The binder covers a surface of a Streptococcus phage protein made up of the chain's opening stretch, a short helix and neighbouring strands, where hydrophobic side chains lie among charged ones.

Target sequence: MAINRVYVDPVKVLGNEIYVSSFEEVTGRQGDKPYYIYEIDSPKERSAFLIIDRVRTAPRINRLSKVKAFTGFSIESRDFTCGGKEYHDRVFVADGFEVE

The starting design, a 71-residue minibinder: SSKKMLRKIVEFIVNFFLQNPKGSPEEALKFFKKKFGDDSDYINLFLISLSVAARMDSPEEFAAAVIFEDQ

Modelled complex:
């Protein structure tokens, strides 16, 4: 049961133009699955984090890209690391996304 | 199920802010705990849902933003 996750409409939460600018692959400790963290920017959320923890569906982002669609967009409360800094916060999570 | 609990939480948040348009998140949490108790999973779902509500222009738009289907 996903008791710390709420699925939401990405357009209603972020707005109608959602961009992804960068990504970082985070390798966990031994036994932990790796995940990808993206920086996203949108009308309602500047410089927000998005996590993809299904590596096979994680797009590699080399330039500012407009998001076409999300799969399984949600907000979760979790611990994560980005840029060497540790966070405990509510963060956007998706199963995947497509860019234009 | 967790879908039933999420519906109750969303209904609670909508009703709270319809009755208290200037209510604070701290007040909402206080009343939520009185009604639903101090279960950490329920409080976590409530706080996540409340953060969605804070991004919306109205309680109605908040309710419309939450997806209750898990498939």
């Amino acid at each position: 049961m996903a008791i710390n996750r709420v699925y939401v409409d990405p357009v209603k939460v972020l707005g109608n133009e959602i961009y992804v600018s960068s990504f970082e692959e985070v390798t966990g400790r031994q036994g932990d699955k790796p995940y990808y963290i993206y920086e996203i920017d949108s009308p309602k959320e500047r410089s927000a984090f998005l996590i993809i923890d299904r590596v096979r569906t994680a797009p590699r982002i080399n330039r500012l890209s407009k998001v076409k669609a999300f799969t399984g967009f949600s907000i979760e409360s979790r611990d994560f690391t980005c840029g060497g800094k540790e966070y405990h916060d509510r963060v956007f999570v998706a199963d995947g996304f497509e860019v234009e | 199920s967790s879908k039933k609990m999420l519906r109750k939480i969303v209904e609670f948040i909508v009703n709270f802010f319809l009755q208290n348009p200037k209510g604070s998140p701290e007040e909402a949490l206080k009343f939520f705990k009185k009604k639903f108790g101090d279960d950490s999973d329920y409080i976590n779902l409530f706080l996540i849902s409340l953060s969605v509500a804070a991004r919306m222009d109205s309680p109605e738009e908040f309710a419309a933003a939450v997806i209750f289907e898990d498939q």

All structures and binding outcomes here are computer predictions, not measurements.

At the start, the binder's third helix lays Leu45, Ile48 and Val52 against target Ile3, Val6 and Val8 respectively, and its Arg55 forms a salt bridge with target Glu45. Binder Ala65 and Ile67 make backbone hydrogen bonds with target Asp9 and Tyr7. Each mutant is built on the running best, initially this design, and all mutations are in the binder.

How should Leu6Trp + Ala64Gln + Ala65Val rank against the running best?

Result: Far below it in predicted binding, with no reliable placement on the target. Leu6, in the first helix, originally touches target Val6, and both fourth-helix alanines touch target Lys12. Every replacement is larger, so crowding is plausible.

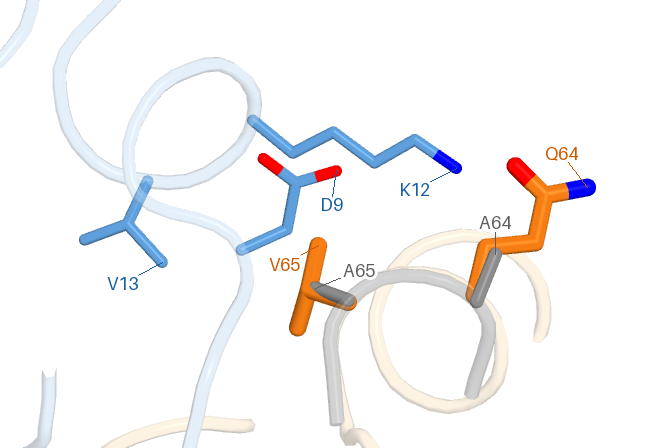
Ala65Val and Ala64Gln near target Asp9, Lys12 and Val13, with old side chains gray, new ones orange and target residues blue. Here and below, any dashes link polar atoms that lie close in one sampled model; some don't hold up in repeat predictions, and the text doesn't count them.

Is Leu6Gln + Leu45Met + Leu47Asp good or bad news for binding?

Result: Neither, the model says. Polar Gln6 only grazes target Val6, but Met45 preserves the hydrophobic contact with target Ile3. Position 47 stays at the fringe of target Arg90.

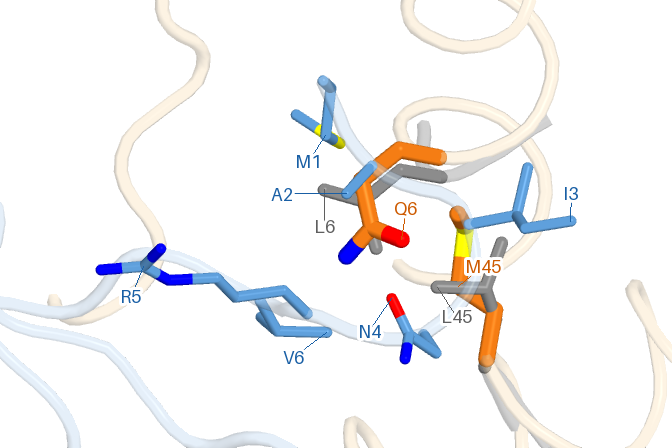
Leu45Met and Leu6Gln beside target Ile3 and Val6.

Does Leu47Arg + Arg55Asn improve affinity?

Result: No, predicted affinity drops. Asn55 hydrogen-bonds to target Glu45 but lacks the charge for a salt bridge, a likely cost. Arg47 finds no lasting partner.

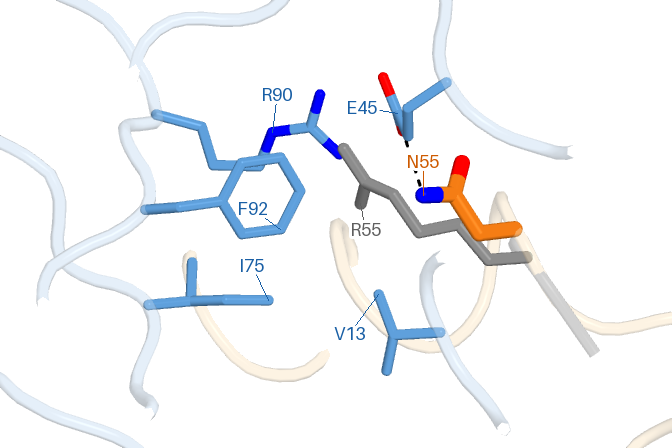
Arg55Asn with target Glu45, Arg90 and Phe92.

Where does Asn44Gln + Ala64Leu + Val66Phe rank?

Result: Below the running best in modelled binding. Gln44 and the loop's Phe66 turn glancing contacts into packing, on target Ser77 and on target Val6 and Val8 respectively. However, Leu64 slips from target Lys12 and binder Val52 loses target Val8, suggesting that the added bulk displaces existing contacts.

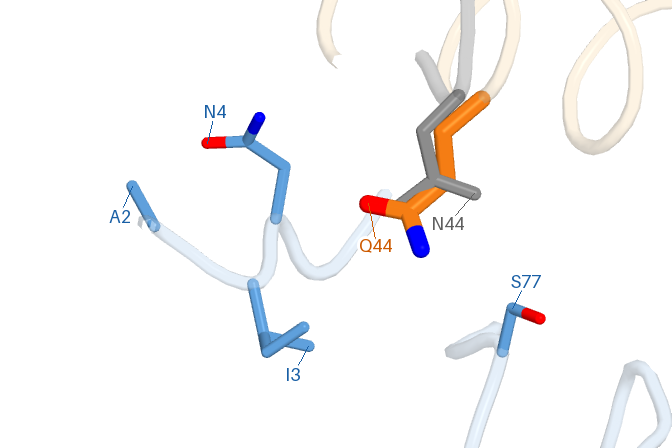
Asn44Gln near target Ile3, Asn4 and Ser77.

What does Leu45Tyr + Arg55Lys + Ala65Leu mean for binding?

Result: Very bad news: predicted binding falls sharply, and the model cannot settle on an arrangement. Lysine keeps the charge facing target Glu45, but with less reach. Leu65 may also crowd the backbone pairing with target Asp9, though neither effect is isolated.

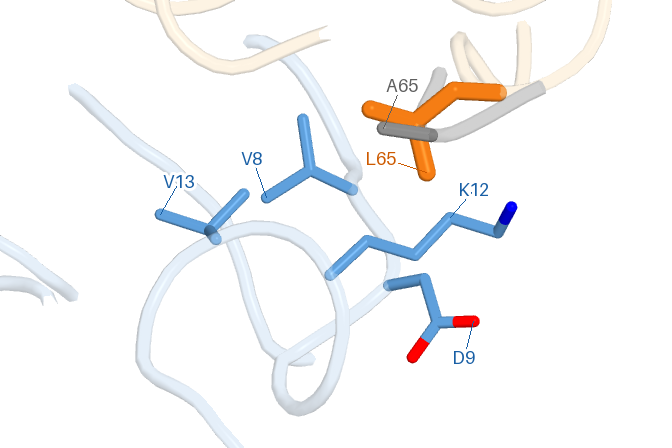
Ala65Leu near target Val8, Asp9 and Lys12.

Does Ile48Val + Val66Ile raise affinity?

Result: No, computed affinity is about steady. The shorter Val48 gives up target Asn4, Glu76 and Ser77 but keeps Val6, Ile75 and Arg90, while binder Ile66 settles against target Val6. The hydrophobic centre apparently tolerates this modest reshaping.

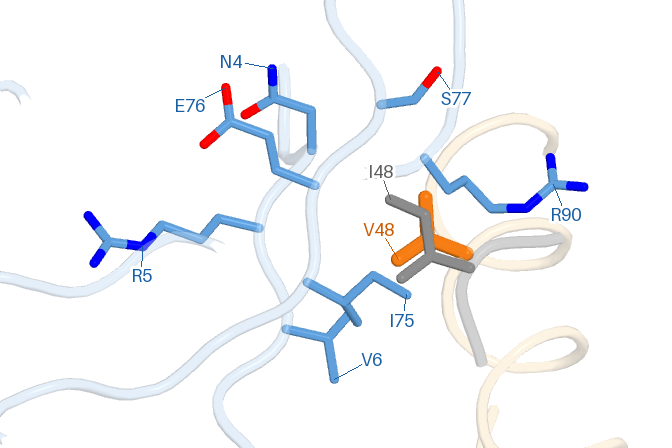
Ile48Val among target Val6, Ile75 and Arg90.

How does Leu45Phe + Arg55His compare with the running best?

Result: Far below it in predicted binding. Phe45 reaches target Val6 as well as Ile3, and His55 touches target Val13 and hydrogen-bonds to Glu45. Yet histidine is mostly uncharged and the salt bridge disappears, as does binder Ala64's contact with target Lys12. These losses may outweigh the new packing.

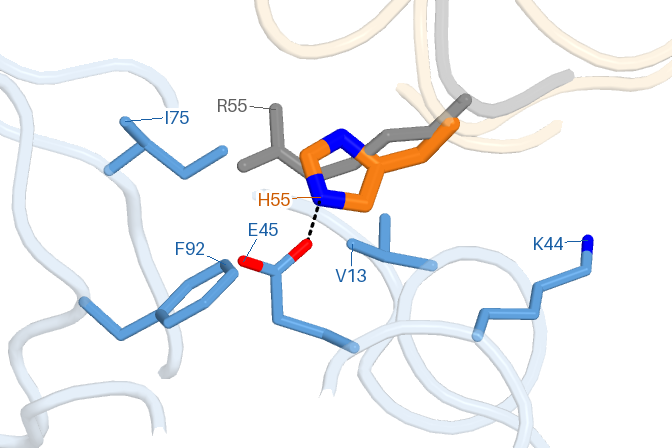
Arg55His near target Val13, Glu45 and Phe92.

Is Ser2Val + Glu69Arg good or bad news?

Result: Good news: predicted binding rises, and this becomes the running best. Neither original residue holds a steady contact. Now Val2, in the first helix, packs on target Ile3, and the long side chain of Arg69, in the tail, lies against target Tyr7. Binder Asp41 and Asn44 also gain hydrogen bonds to target Ile3's backbone. Either mutation, or both, could be responsible.

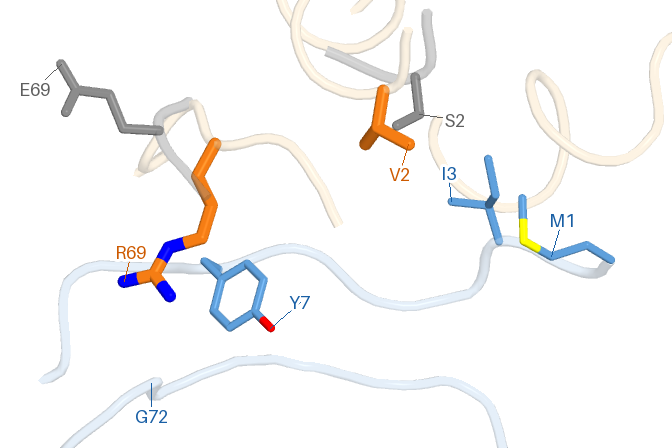
Ser2Val and Glu69Arg with target Ile3 and Tyr7.

Does Leu6Met + Leu45Val + Ala65Lys improve affinity?

Result: No, predicted affinity plunges, and the binder's position becomes uncertain. Lys65 would bring bulk and positive charge next to target Lys12, while Val45 may reach target Ile3 less well. Every mutant so far that enlarges Ala65 loses its placement, though always alongside other mutations.

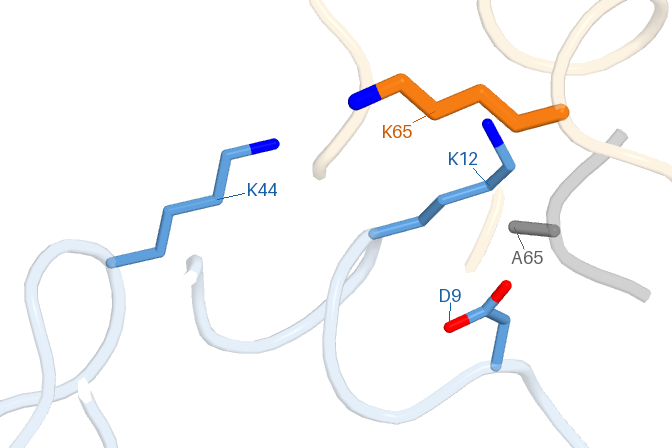
Ala65Lys, laid onto the earlier design's pose, near target Asp9, Lys12 and Lys44.

Where should Pro25Ser + Asp41Asn be ranked?

Result: Roughly level with the running best in the model. Position 25, in the second helix, makes no steady target contact either way. Asn41, in the third, keeps aspartate's packing and hydrogen bond to target Ile3's backbone, so the charge seems dispensable.

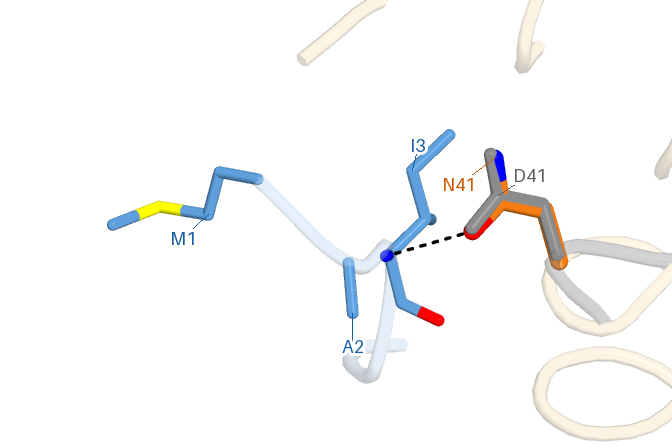
Asp41Asn beside target Met1, Ala2 and Ile3.

What news does Val2Thr + Arg55Val bring?

Result: Bad news, as computed binding suffers. Thr2 still packs on target Ile3, but short, uncharged Val55 merely brushes target Glu45. The missing salt bridge is the likelier cause.

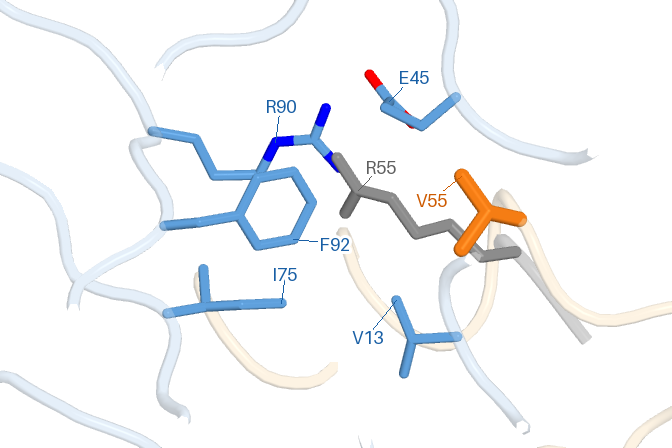
Arg55Val near target Val13, Glu45 and Arg90.

Is affinity any higher with Asp41Trp + Met56Ile?

Result: No, it is predicted to drop. Trp41 loses the hydrogen bond and packing with target Ile3, which binder Leu45 also leaves. In the loop, branched Ile56 gives up methionine's contact with target Val13. Both shapes seem to fit poorly.

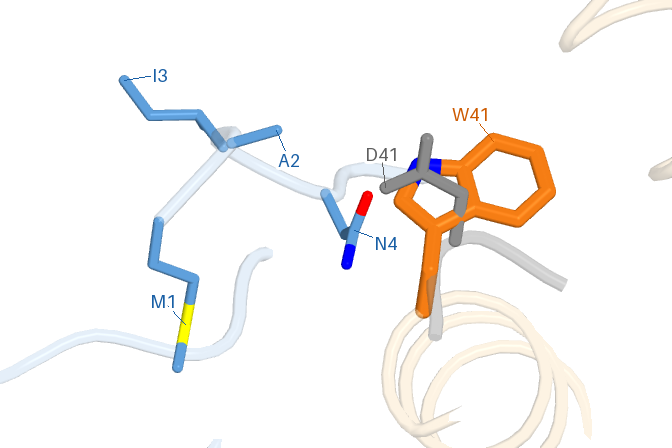
Asp41Trp near target Ala2, Ile3 and Asn4.

How should Glu61Pro + Ile67Val + Gln71Asp rank?

Result: Below the running best in predicted binding. Val67 retains the backbone bond and packing of isoleucine, and Pro61 loses only a faint touch on target Lys12. The clearer loss is at the binder's tip: Gln71 hydrogen-bonds to target Arg5's backbone and packs on Arg5 and Tyr7, whereas the shorter Asp71 holds neither.

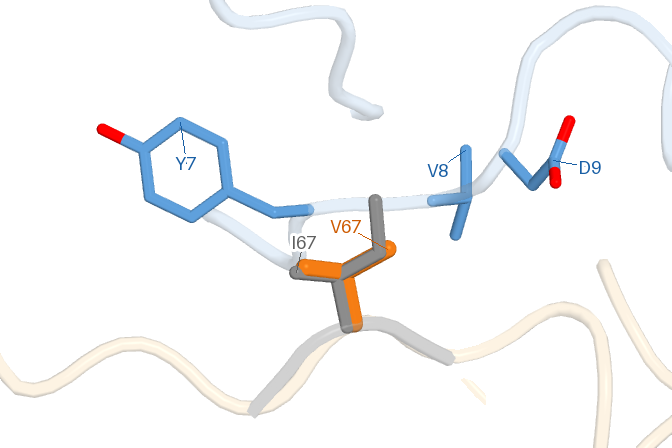
Ile67Val with target Tyr7, Val8 and Asp9.

Is Asp41Asn + Ser51Asp + Phe68Pro good or bad news?

Result: Good news: modelled binding rises, making this the running best. Ser51, in the third helix, only packs on target Arg90, while Asp51 adds a salt bridge. That is the likeliest explanation, since Asn41 keeps the same contacts and position 68 has no steady ones, although proline could help by stiffening the tail.

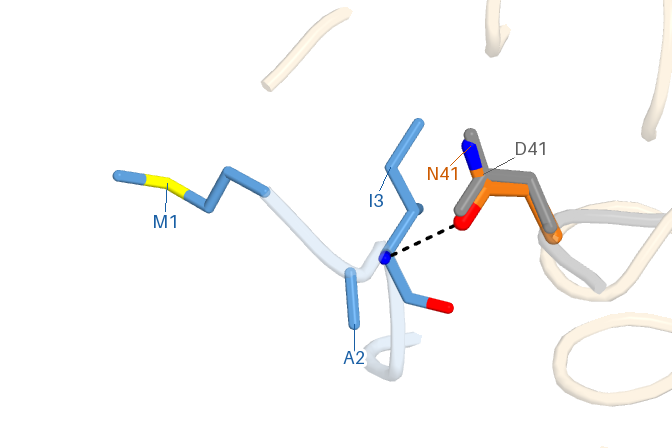
Asp41Asn next to target Ala2 and Ile3.

Does Ala64Gly + Arg69Leu + Gln71Asp improve affinity?

Result: No, predicted affinity drops. Leu69 still packs on target Tyr7, but Gly64 lacks the methyl group that rests on target Lys12, and Asp71 again lets go of target Arg5 and Tyr7.

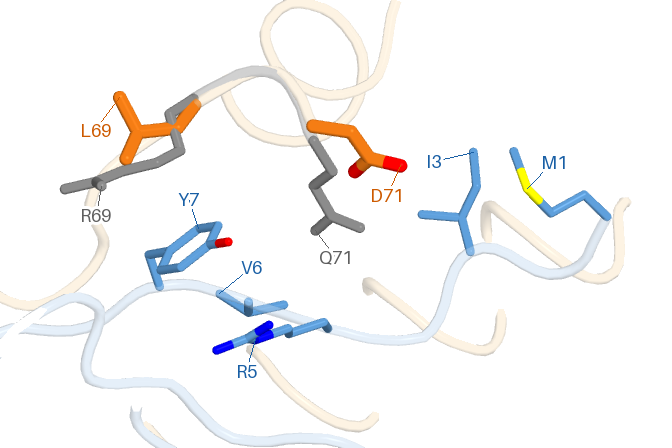
Gln71Asp and Arg69Leu near target Arg5 and Tyr7.

Where does Asn44Val + Arg55Glu stand against the running best?

Result: Far below it in computed binding, with no dependable docking arrangement. Valine's side chain cannot make Asn44's hydrogen bond to target Asn4. Glu55 would face target Glu45 with a like charge, probably turning attraction into repulsion.

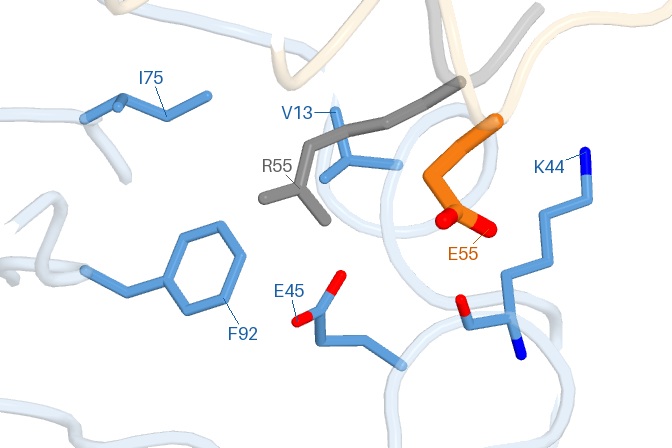
Arg55Glu near target Lys44, Glu45 and Phe92.

The best design overall carries Ser2Val + Asp41Asn + Ser51Asp + Phe68Pro + Glu69Arg. It is predicted to bind better than the start, with a confidently modelled interface.

Final sequence: SVKKMLRKIVEFIVNFFLQNPKGSPEEALKFFKKKFGDDSNYINLFLISLDVAARMDSPEEFAAAVIPRDQ

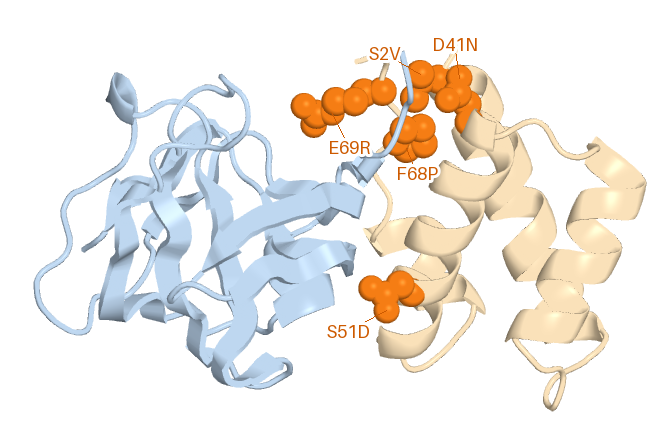
The whole final complex, with the target pale blue, the binder pale orange and side chains that differ from the start as orange spheres.

For this target, the predictions favor moderately sized hydrophobic side chains at binder positions 2, 45, 48 and 52, covering target Ile3, Val6, Val8 and Ile75. Around them, they favor complementary charges, with binder Arg55 facing target Glu45 and binder Asp51 facing target Arg90. Small hydrogen-bonding residues suit positions 41 and 44, beside target Ile3 and Asn4.

Toward the binder's end, the favored pattern is alanine at 64 and 65 against target Lys12, backbone pairing from 65 and 67 to target Asp9 and Tyr7, a long side chain at 69 over target Tyr7, and glutamine at 71 reaching target Arg5.

The predictions argue against replacing Arg55 or Ala64, enlarging Ala65, putting aromatic rings at 41 or 45, and shortening Gln71 to aspartate. Because the mutations come in groups, each of these preferences is an inference.